Designing a minibinder for an HPt domain-containing protein

The target is an HPt domain-containing protein from Roseobacteraceae.

Target sequence: MIHETQGLPGVDRIQTRFLDMLKDRQATIANLALGAWEGDTVEDINESLTQARGILHQIAATAGSISFDDLGATARACGLKIDDHLKGPDADLALCPGELVLYMDHFVQSCGALIEQHPQLVRV

Starting binder sequence: NFGIDLDLVTTEEEFNAAKKRFKEIYKERVEFIEKNAASEDEAQRLINELFGDFARGAGEFQQRLREIRAAQ

The two are predicted to dock like this:
Amino acid sequence: MIHETQGLPGVDRIQTRFLDMLKDRQATIANLALGAWEGDTVEDINESLTQARGILHQIAATAGSISFDDLGATARACGLKIDDHLKGPDADLALCPGELVLYMDHFVQSCGALIEQHPQLVRV
Amino acid sequence: NFGIDLDLVTTEEEFNAAKKRFKEIYKERVEFIEKNAASEDEAQRLINELFGDFARGAGEFQQRLREIRAAQ
Repeated sequence: MIHETQGLPGVDRIQTRFLDMLKDRQATIANLALGAWEGDTVEDINESLTQARGILHQIAATAGSISFDDLGATARACGLKIDDHLKGPDADLALCPGELVLYMDHFVQSCGALIEQHPQLVRV
Repeated sequence: NFGIDLDLVTTEEEFNAAKKRFKEIYKERVEFIEKNAASEDEAQRLINELFGDFARGAGEFQQRLREIRAAQ
């Protein structure tokens, strides 16, 4: 009945490992958003955003293969918003838009929701 | 926005000071949660709620900056 999400050998273990990594990744993205928003130079701001985009891209590329499609879609949308900023006219300003922080927050909240849906399903 | 009254912030210098204070308050509240939460799972949940509050405040800061610059 739920073979597709947990019936295959090893899928639960892969999902558990992904969620453990996601705890660290979402915290890193929150810290990168904070760093970008408070950054003093174009270089520091855009490096923080570029690092966050890299993490989001990796999540977008992999989450669907383990049935976390909605999280993958959210990661992709957030990454595209970061790309729009970095490619846009404001990327040369020493200013991270608060609206970009809101997109990054939406991703962070999606991570929290997913983690709460699997609160210790495969632990000892 | 952690009690910072942006209506009182009328210059870019004051804006930058308020922004720095807003970040400092966020960091202090994260540290408080980490020290006092009953479990790592509870700490993570509370920090996610706090980050949501931070992000909404960042949006308000952006809007205030637009108003300050428009007023010249």

All structures and outcomes here are computed rather than measured, and every statement about binding rests on a predicted interface score.

Changing lysine 27 to arginine, in the binder's first helix, is predicted to be harmless, with no real gain. The lysine has no consistent contact with the target, while arginine forms a salt bridge with target Glu38. An exposed ion pair may earn little because water competes for both charges. The starting design remains the incumbent, the design on which each new variant is built.

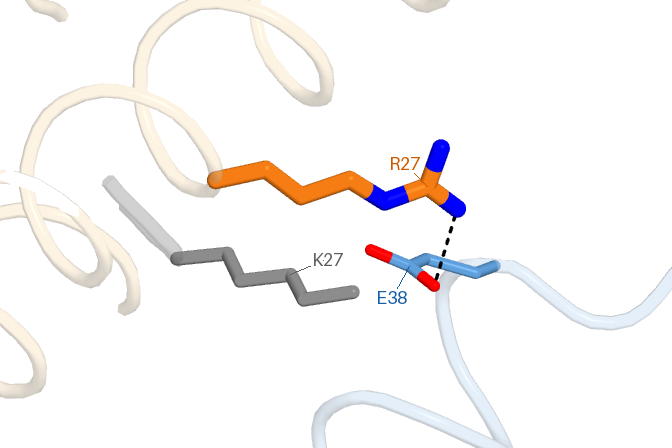
Lysine 27 to arginine beside target Glu38, with the old side chain gray, the new one orange and target residues blue. Only one of the repeated predictions is pictured each time, with dashes for its possible hydrogen bonds; the text follows the consensus of the predictions, so the two can differ.

Alanine 58 to leucine, in the binder's second helix, gives a large predicted loss. Alanine rests against target Trp37 and Val101, whereas the leucine variant has no reliably modelled binding arrangement. The space probably suits a methyl group and little more.

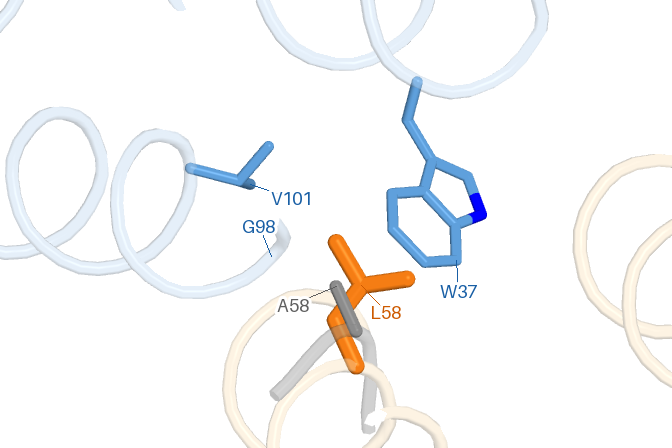
Alanine 58 to leucine, with target Trp37, Gly98 and Val101.

Glycine 59 to serine, also in the second helix, is predicted to be helpful. Glycine only grazes target Gly98 and Leu102, while serine sits against Leu102. The small side chain may fill a gap, and replacing glycine may also steady the helix. This variant becomes the incumbent.

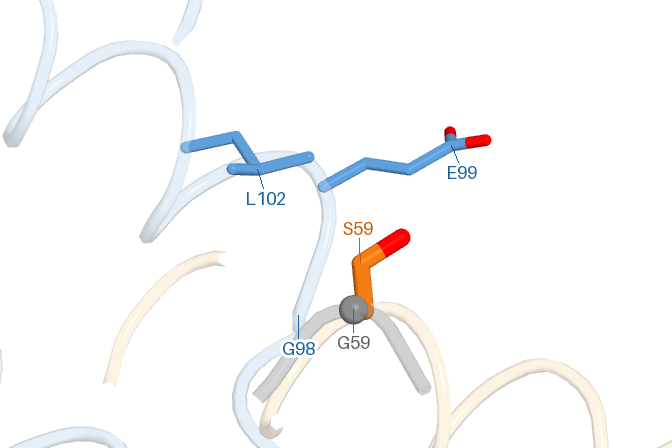
Glycine 59 to serine, with target Gly98, Glu99 and Leu102.

With lysine 19 to leucine, in the first helix, predicted affinity falls sharply. The lysine lies against target Trp37 and hydrogen bonds to its backbone. Leucine is shorter and has no side-chain donor, and the complex is no longer modelled with confidence.

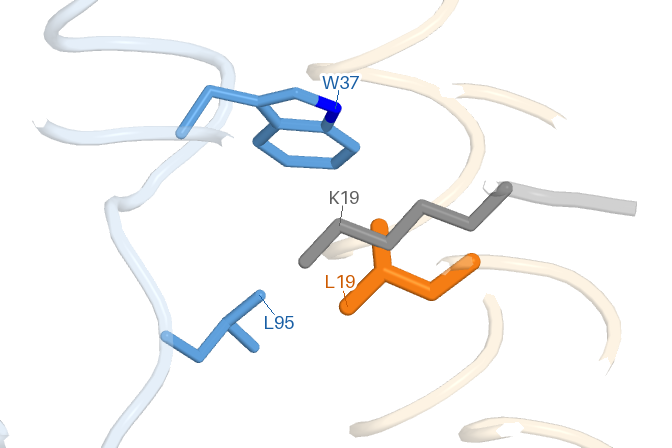
Lysine 19 to leucine, with target Trp37 and Leu95.

Lysine 19 to tyrosine is predicted to be very harmful. No dependable placement of the binder emerges. Tyrosine can donate a hydrogen bond, but its rigid ring may be unable to follow the lysine's path along target Trp37.

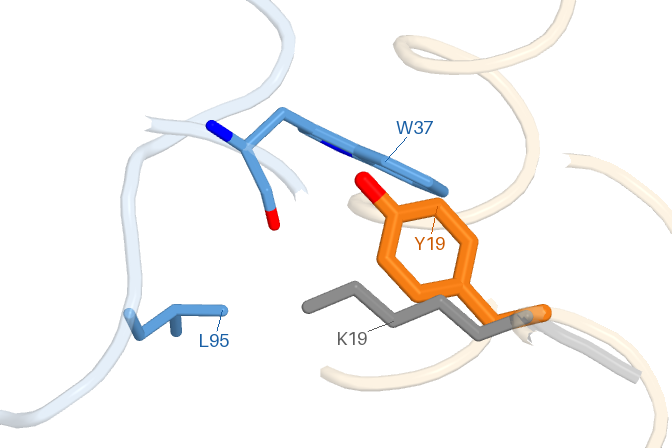
Lysine 19 to tyrosine, laid onto the incumbent's pose, with target Trp37 and Leu95.

Phenylalanine 54 to tyrosine, in the second helix, is far inferior by the score. Phenylalanine nestles among target Leu34, Trp37 and Val101. Tyrosine keeps the first two and hydrogen bonds to Trp37, but loses Val101. Binder Lys23, Phe51 and Ala58 also lose their respective contacts with target Glu38, Val108 and Val101. Accommodating a hydroxyl in this nonpolar site seems to displace the surrounding interface.

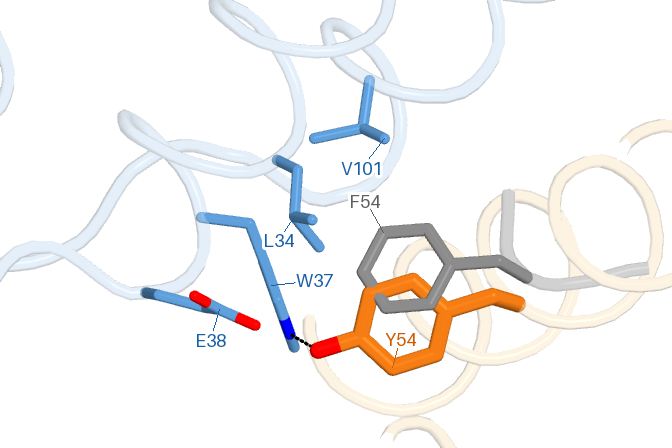
Phenylalanine 54 to tyrosine, with target Leu34, Trp37, Glu38 and Val101.

Arginine 56 to asparagine, in the second helix, is predicted to diminish binding. Both side chains only brush target Leu102, so the contacts do not explain the result. Asparagine's weaker preference for helices is one possible cause.

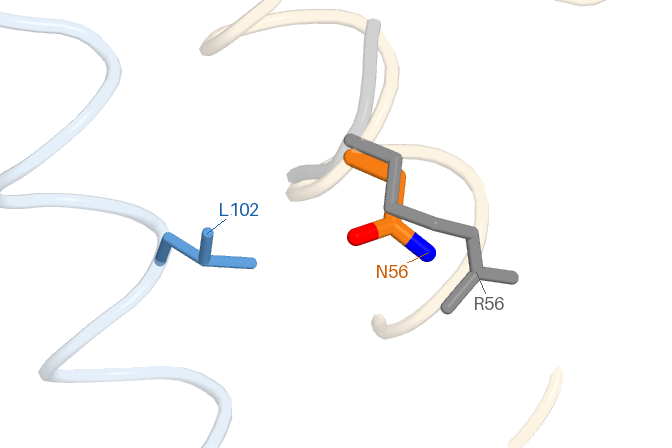
Arginine 56 to asparagine, with target Leu102.

Asparagine 48 to histidine, earlier in the same helix, brings a large predicted loss. In the incumbent, this residue hydrogen bonds to target Gln26 and makes a backbone hydrogen bond with target Gln109. With histidine, the binder's position becomes uncertain, perhaps because the ring cannot fit where the compact amide does.

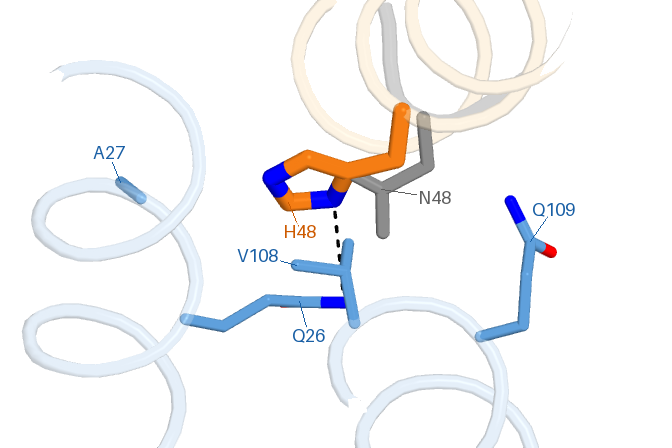
Asparagine 48 to histidine, with target Gln26, Ala27, Val108 and Gln109.

Predicted affinity falls with phenylalanine 61 to methionine, in the second helix. Both residues lean on target Trp37, but a flexible chain probably matches the flat indole less well than a phenyl ring does.

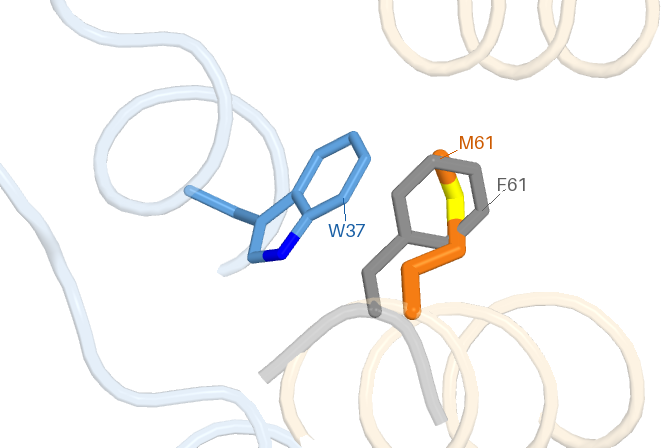
Phenylalanine 61 to methionine, with target Trp37.

Lysine 19 to arginine is predicted to diminish binding greatly. Arginine preserves both the packing on target Trp37 and the hydrogen bond to its backbone, and it also reaches target Leu95. These contacts do not account for the loss. Taken with leucine and tyrosine, the result suggests that lysine's particular shape matters, and that charge and a hydrogen bond are not enough.

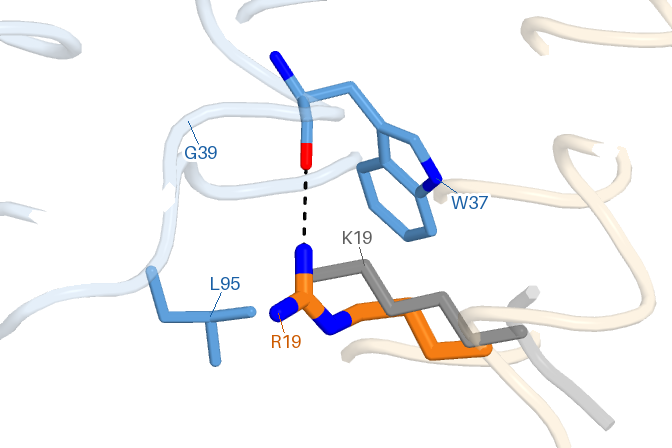
Lysine 19 to arginine, with target Trp37, Gly39 and Leu95.

Tyrosine 26 to methionine, in the first helix, is far inferior by the score. The tyrosine covers target Leu34, and the methionine variant yields no trustworthy model of the complex. A broad, rigid ring may be needed to cover that leucine or to brace the binder's own helices.

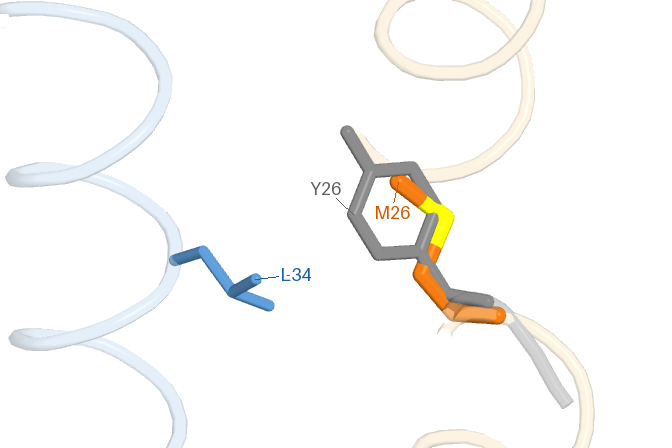
Tyrosine 26 to methionine, with target Leu34.

Lysine 23 to glycine, in the first helix, produces a large predicted gain. The lysine lies against target Glu38 and forms a salt bridge with it, while glycine hardly reaches that residue. Losing contacts does not itself explain the gain. However, in the resulting design binder Lys27 pairs with Glu38 and touches target Leu34, so removing one lysine may make room for a better-placed neighbor. This variant becomes the incumbent, carrying both Gly23 and Ser59.

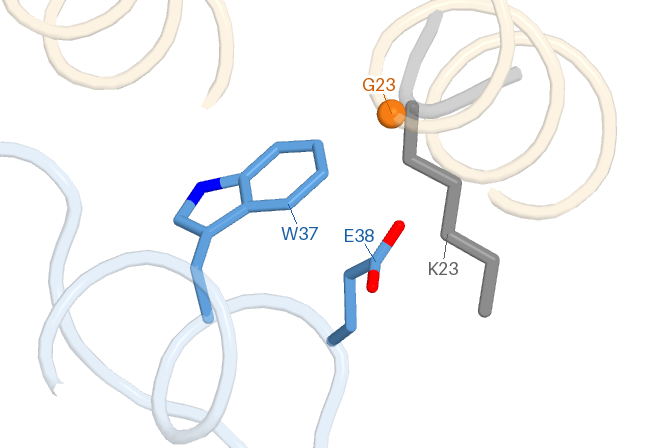
Lysine 23 to glycine, with target Trp37 and Glu38.

Lysine 27 to arginine, now on the Gly23 background, leaves predicted affinity about level. Either side chain lies along target Leu34 and forms a salt bridge with target Glu38, so both long, positive residues appear to serve. The incumbent keeps its lysine.

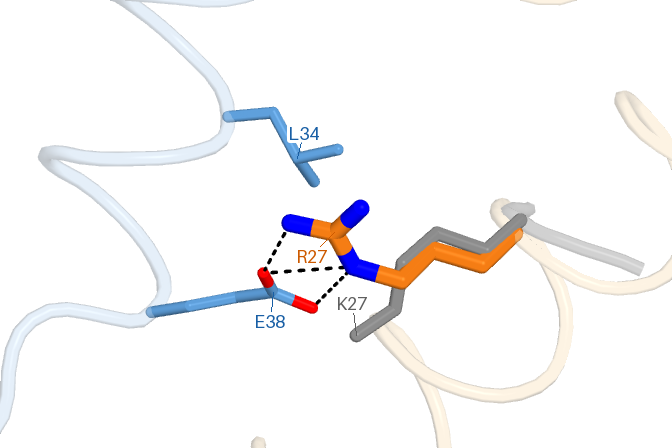
Lysine 27 to arginine, with target Leu34 and Glu38.

Alanine 58 to phenylalanine is predicted to be very harmful. The ring keeps alanine's contacts with target Trp37 and Val101 and adds Pro97 and Gly98. Meanwhile, binder Phe54 comes away from target Val101, binder Ala55 from Leu102, and binder Gln62 from its packing on Gly98. As with leucine, bulk is the likely problem: the ring seems to prop the helix away from the target.

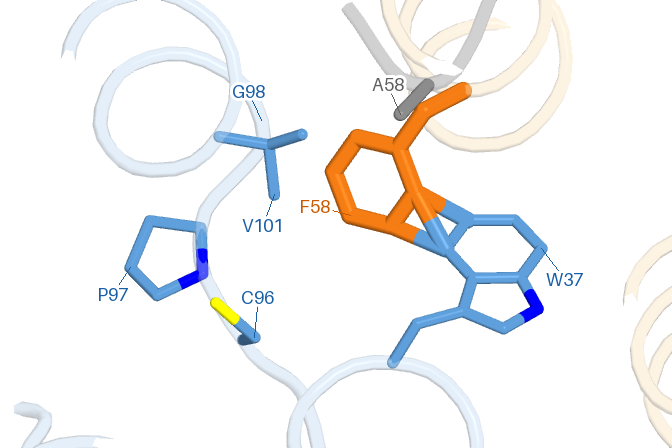
Alanine 58 to phenylalanine, with target Trp37, Cys96, Pro97, Gly98 and Val101.

For phenylalanine 51 to glutamate, in the second helix, predicted affinity falls steeply. The ring fits against target Ala30, Ala33, Asp105 and Val108. Glutamate gives up that packing and brings a negative charge close to Asp105, and both effects probably hurt. Binder Leu65 gains a contact with target Leu95, but binder Asp41 loses its salt bridge with the target's Lys23.

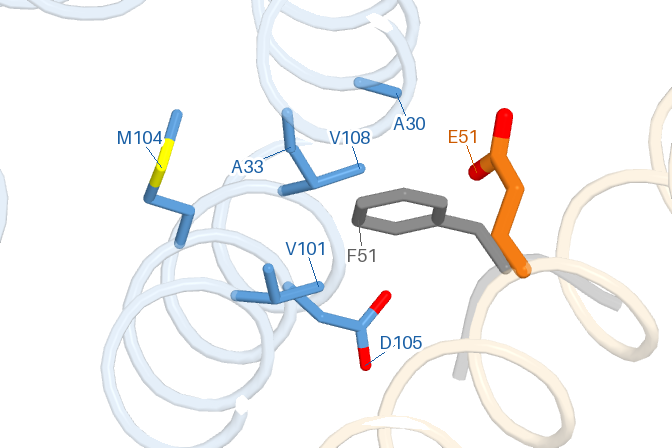
Phenylalanine 51 to glutamate, with target Ala30, Ala33, Val101, Met104, Asp105 and Val108.

Alanine 55 to tyrosine, one turn further along, gives a large predicted loss. Alanine is tucked against target Val101, Leu102 and Asp105. The tyrosine variant cannot be placed with confidence, which suggests that the helices approach too closely here to admit a ring.

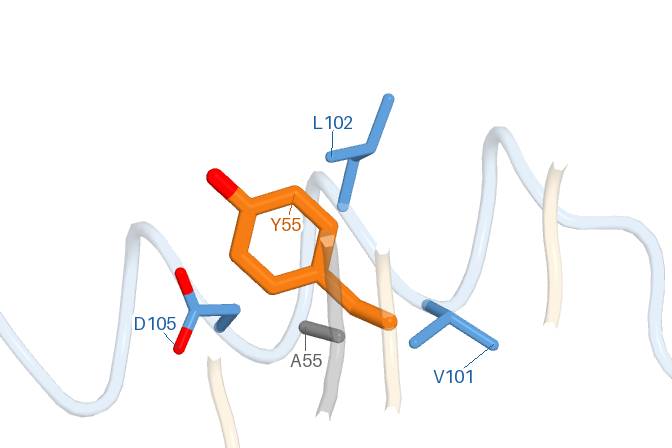
Alanine 55 to tyrosine, with target Val101, Leu102 and Asp105.

Phenylalanine 61 to tryptophan is far inferior by the score. The larger ring still meets target Trp37, but neighboring binder Gln62 loses its packing on target Gly98 and its hydrogen bond to the backbone of Glu99. Together with the methionine variant, this points to a site that prefers the size and shape of a phenyl ring.

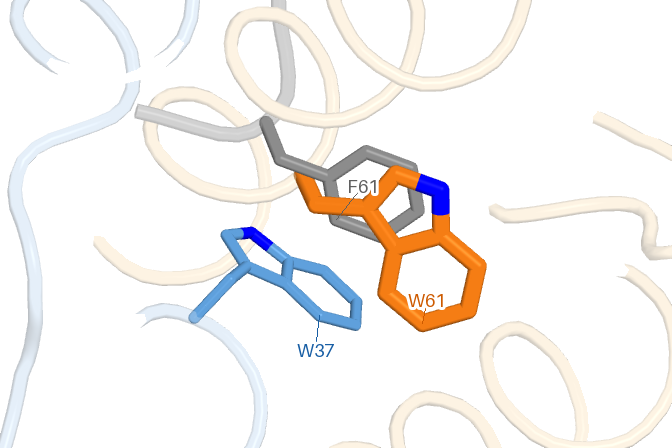
Phenylalanine 61 to tryptophan, with target Trp37.

The best design overall carries two substitutions, glycine 59 to serine and lysine 23 to glycine. It is far superior to the starting design by the score, and its interface is modelled with confidence.

Final binder sequence: NFGIDLDLVTTEEEFNAAKKRFGEIYKERVEFIEKNAASEDEAQRLINELFGDFARGASEFQQRLREIRAAQ

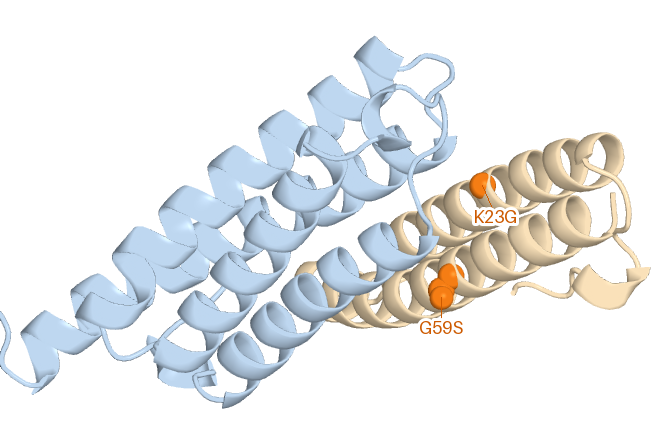
The whole final complex, with the target pale blue, the binder pale orange and the substitutions at positions 23 and 59 as orange spheres.

The predictions favor a binder that surrounds target Trp37 and covers the nonpolar surface beside it. Binder Lys19, Phe22, Phe54, Ala58 and Phe61 all meet that tryptophan, while binder Tyr26 covers target Leu34 and binder Phe51 rests on target Ala30, Ala33 and Val108. Among the residues tried, the binder does best with lysine at 19, tyrosine at 26 and phenylalanine at 51, 54 and 61. Small side chains are preferred where its second helix runs past target Val101 and Leu102: alanine at 55 and 58, and serine at 59.

Around this core, the predictions favor glycine over lysine at binder position 23, lysine or arginine at 27 to pair with target Glu38, asparagine at 48 and arginine at 56. Binder Asp41, Gln44 and Gln62 supply further polar contacts in the model, though they and Phe22 are untested by substitution. The changes to avoid are bulk at 55 or 58, a hydroxyl on the ring at 54, a negative charge at 51 beside target Asp105, and even similar-looking replacements at 19 or 61. An added contact is a poor guide to predicted affinity here, especially when it costs the neighboring residues theirs.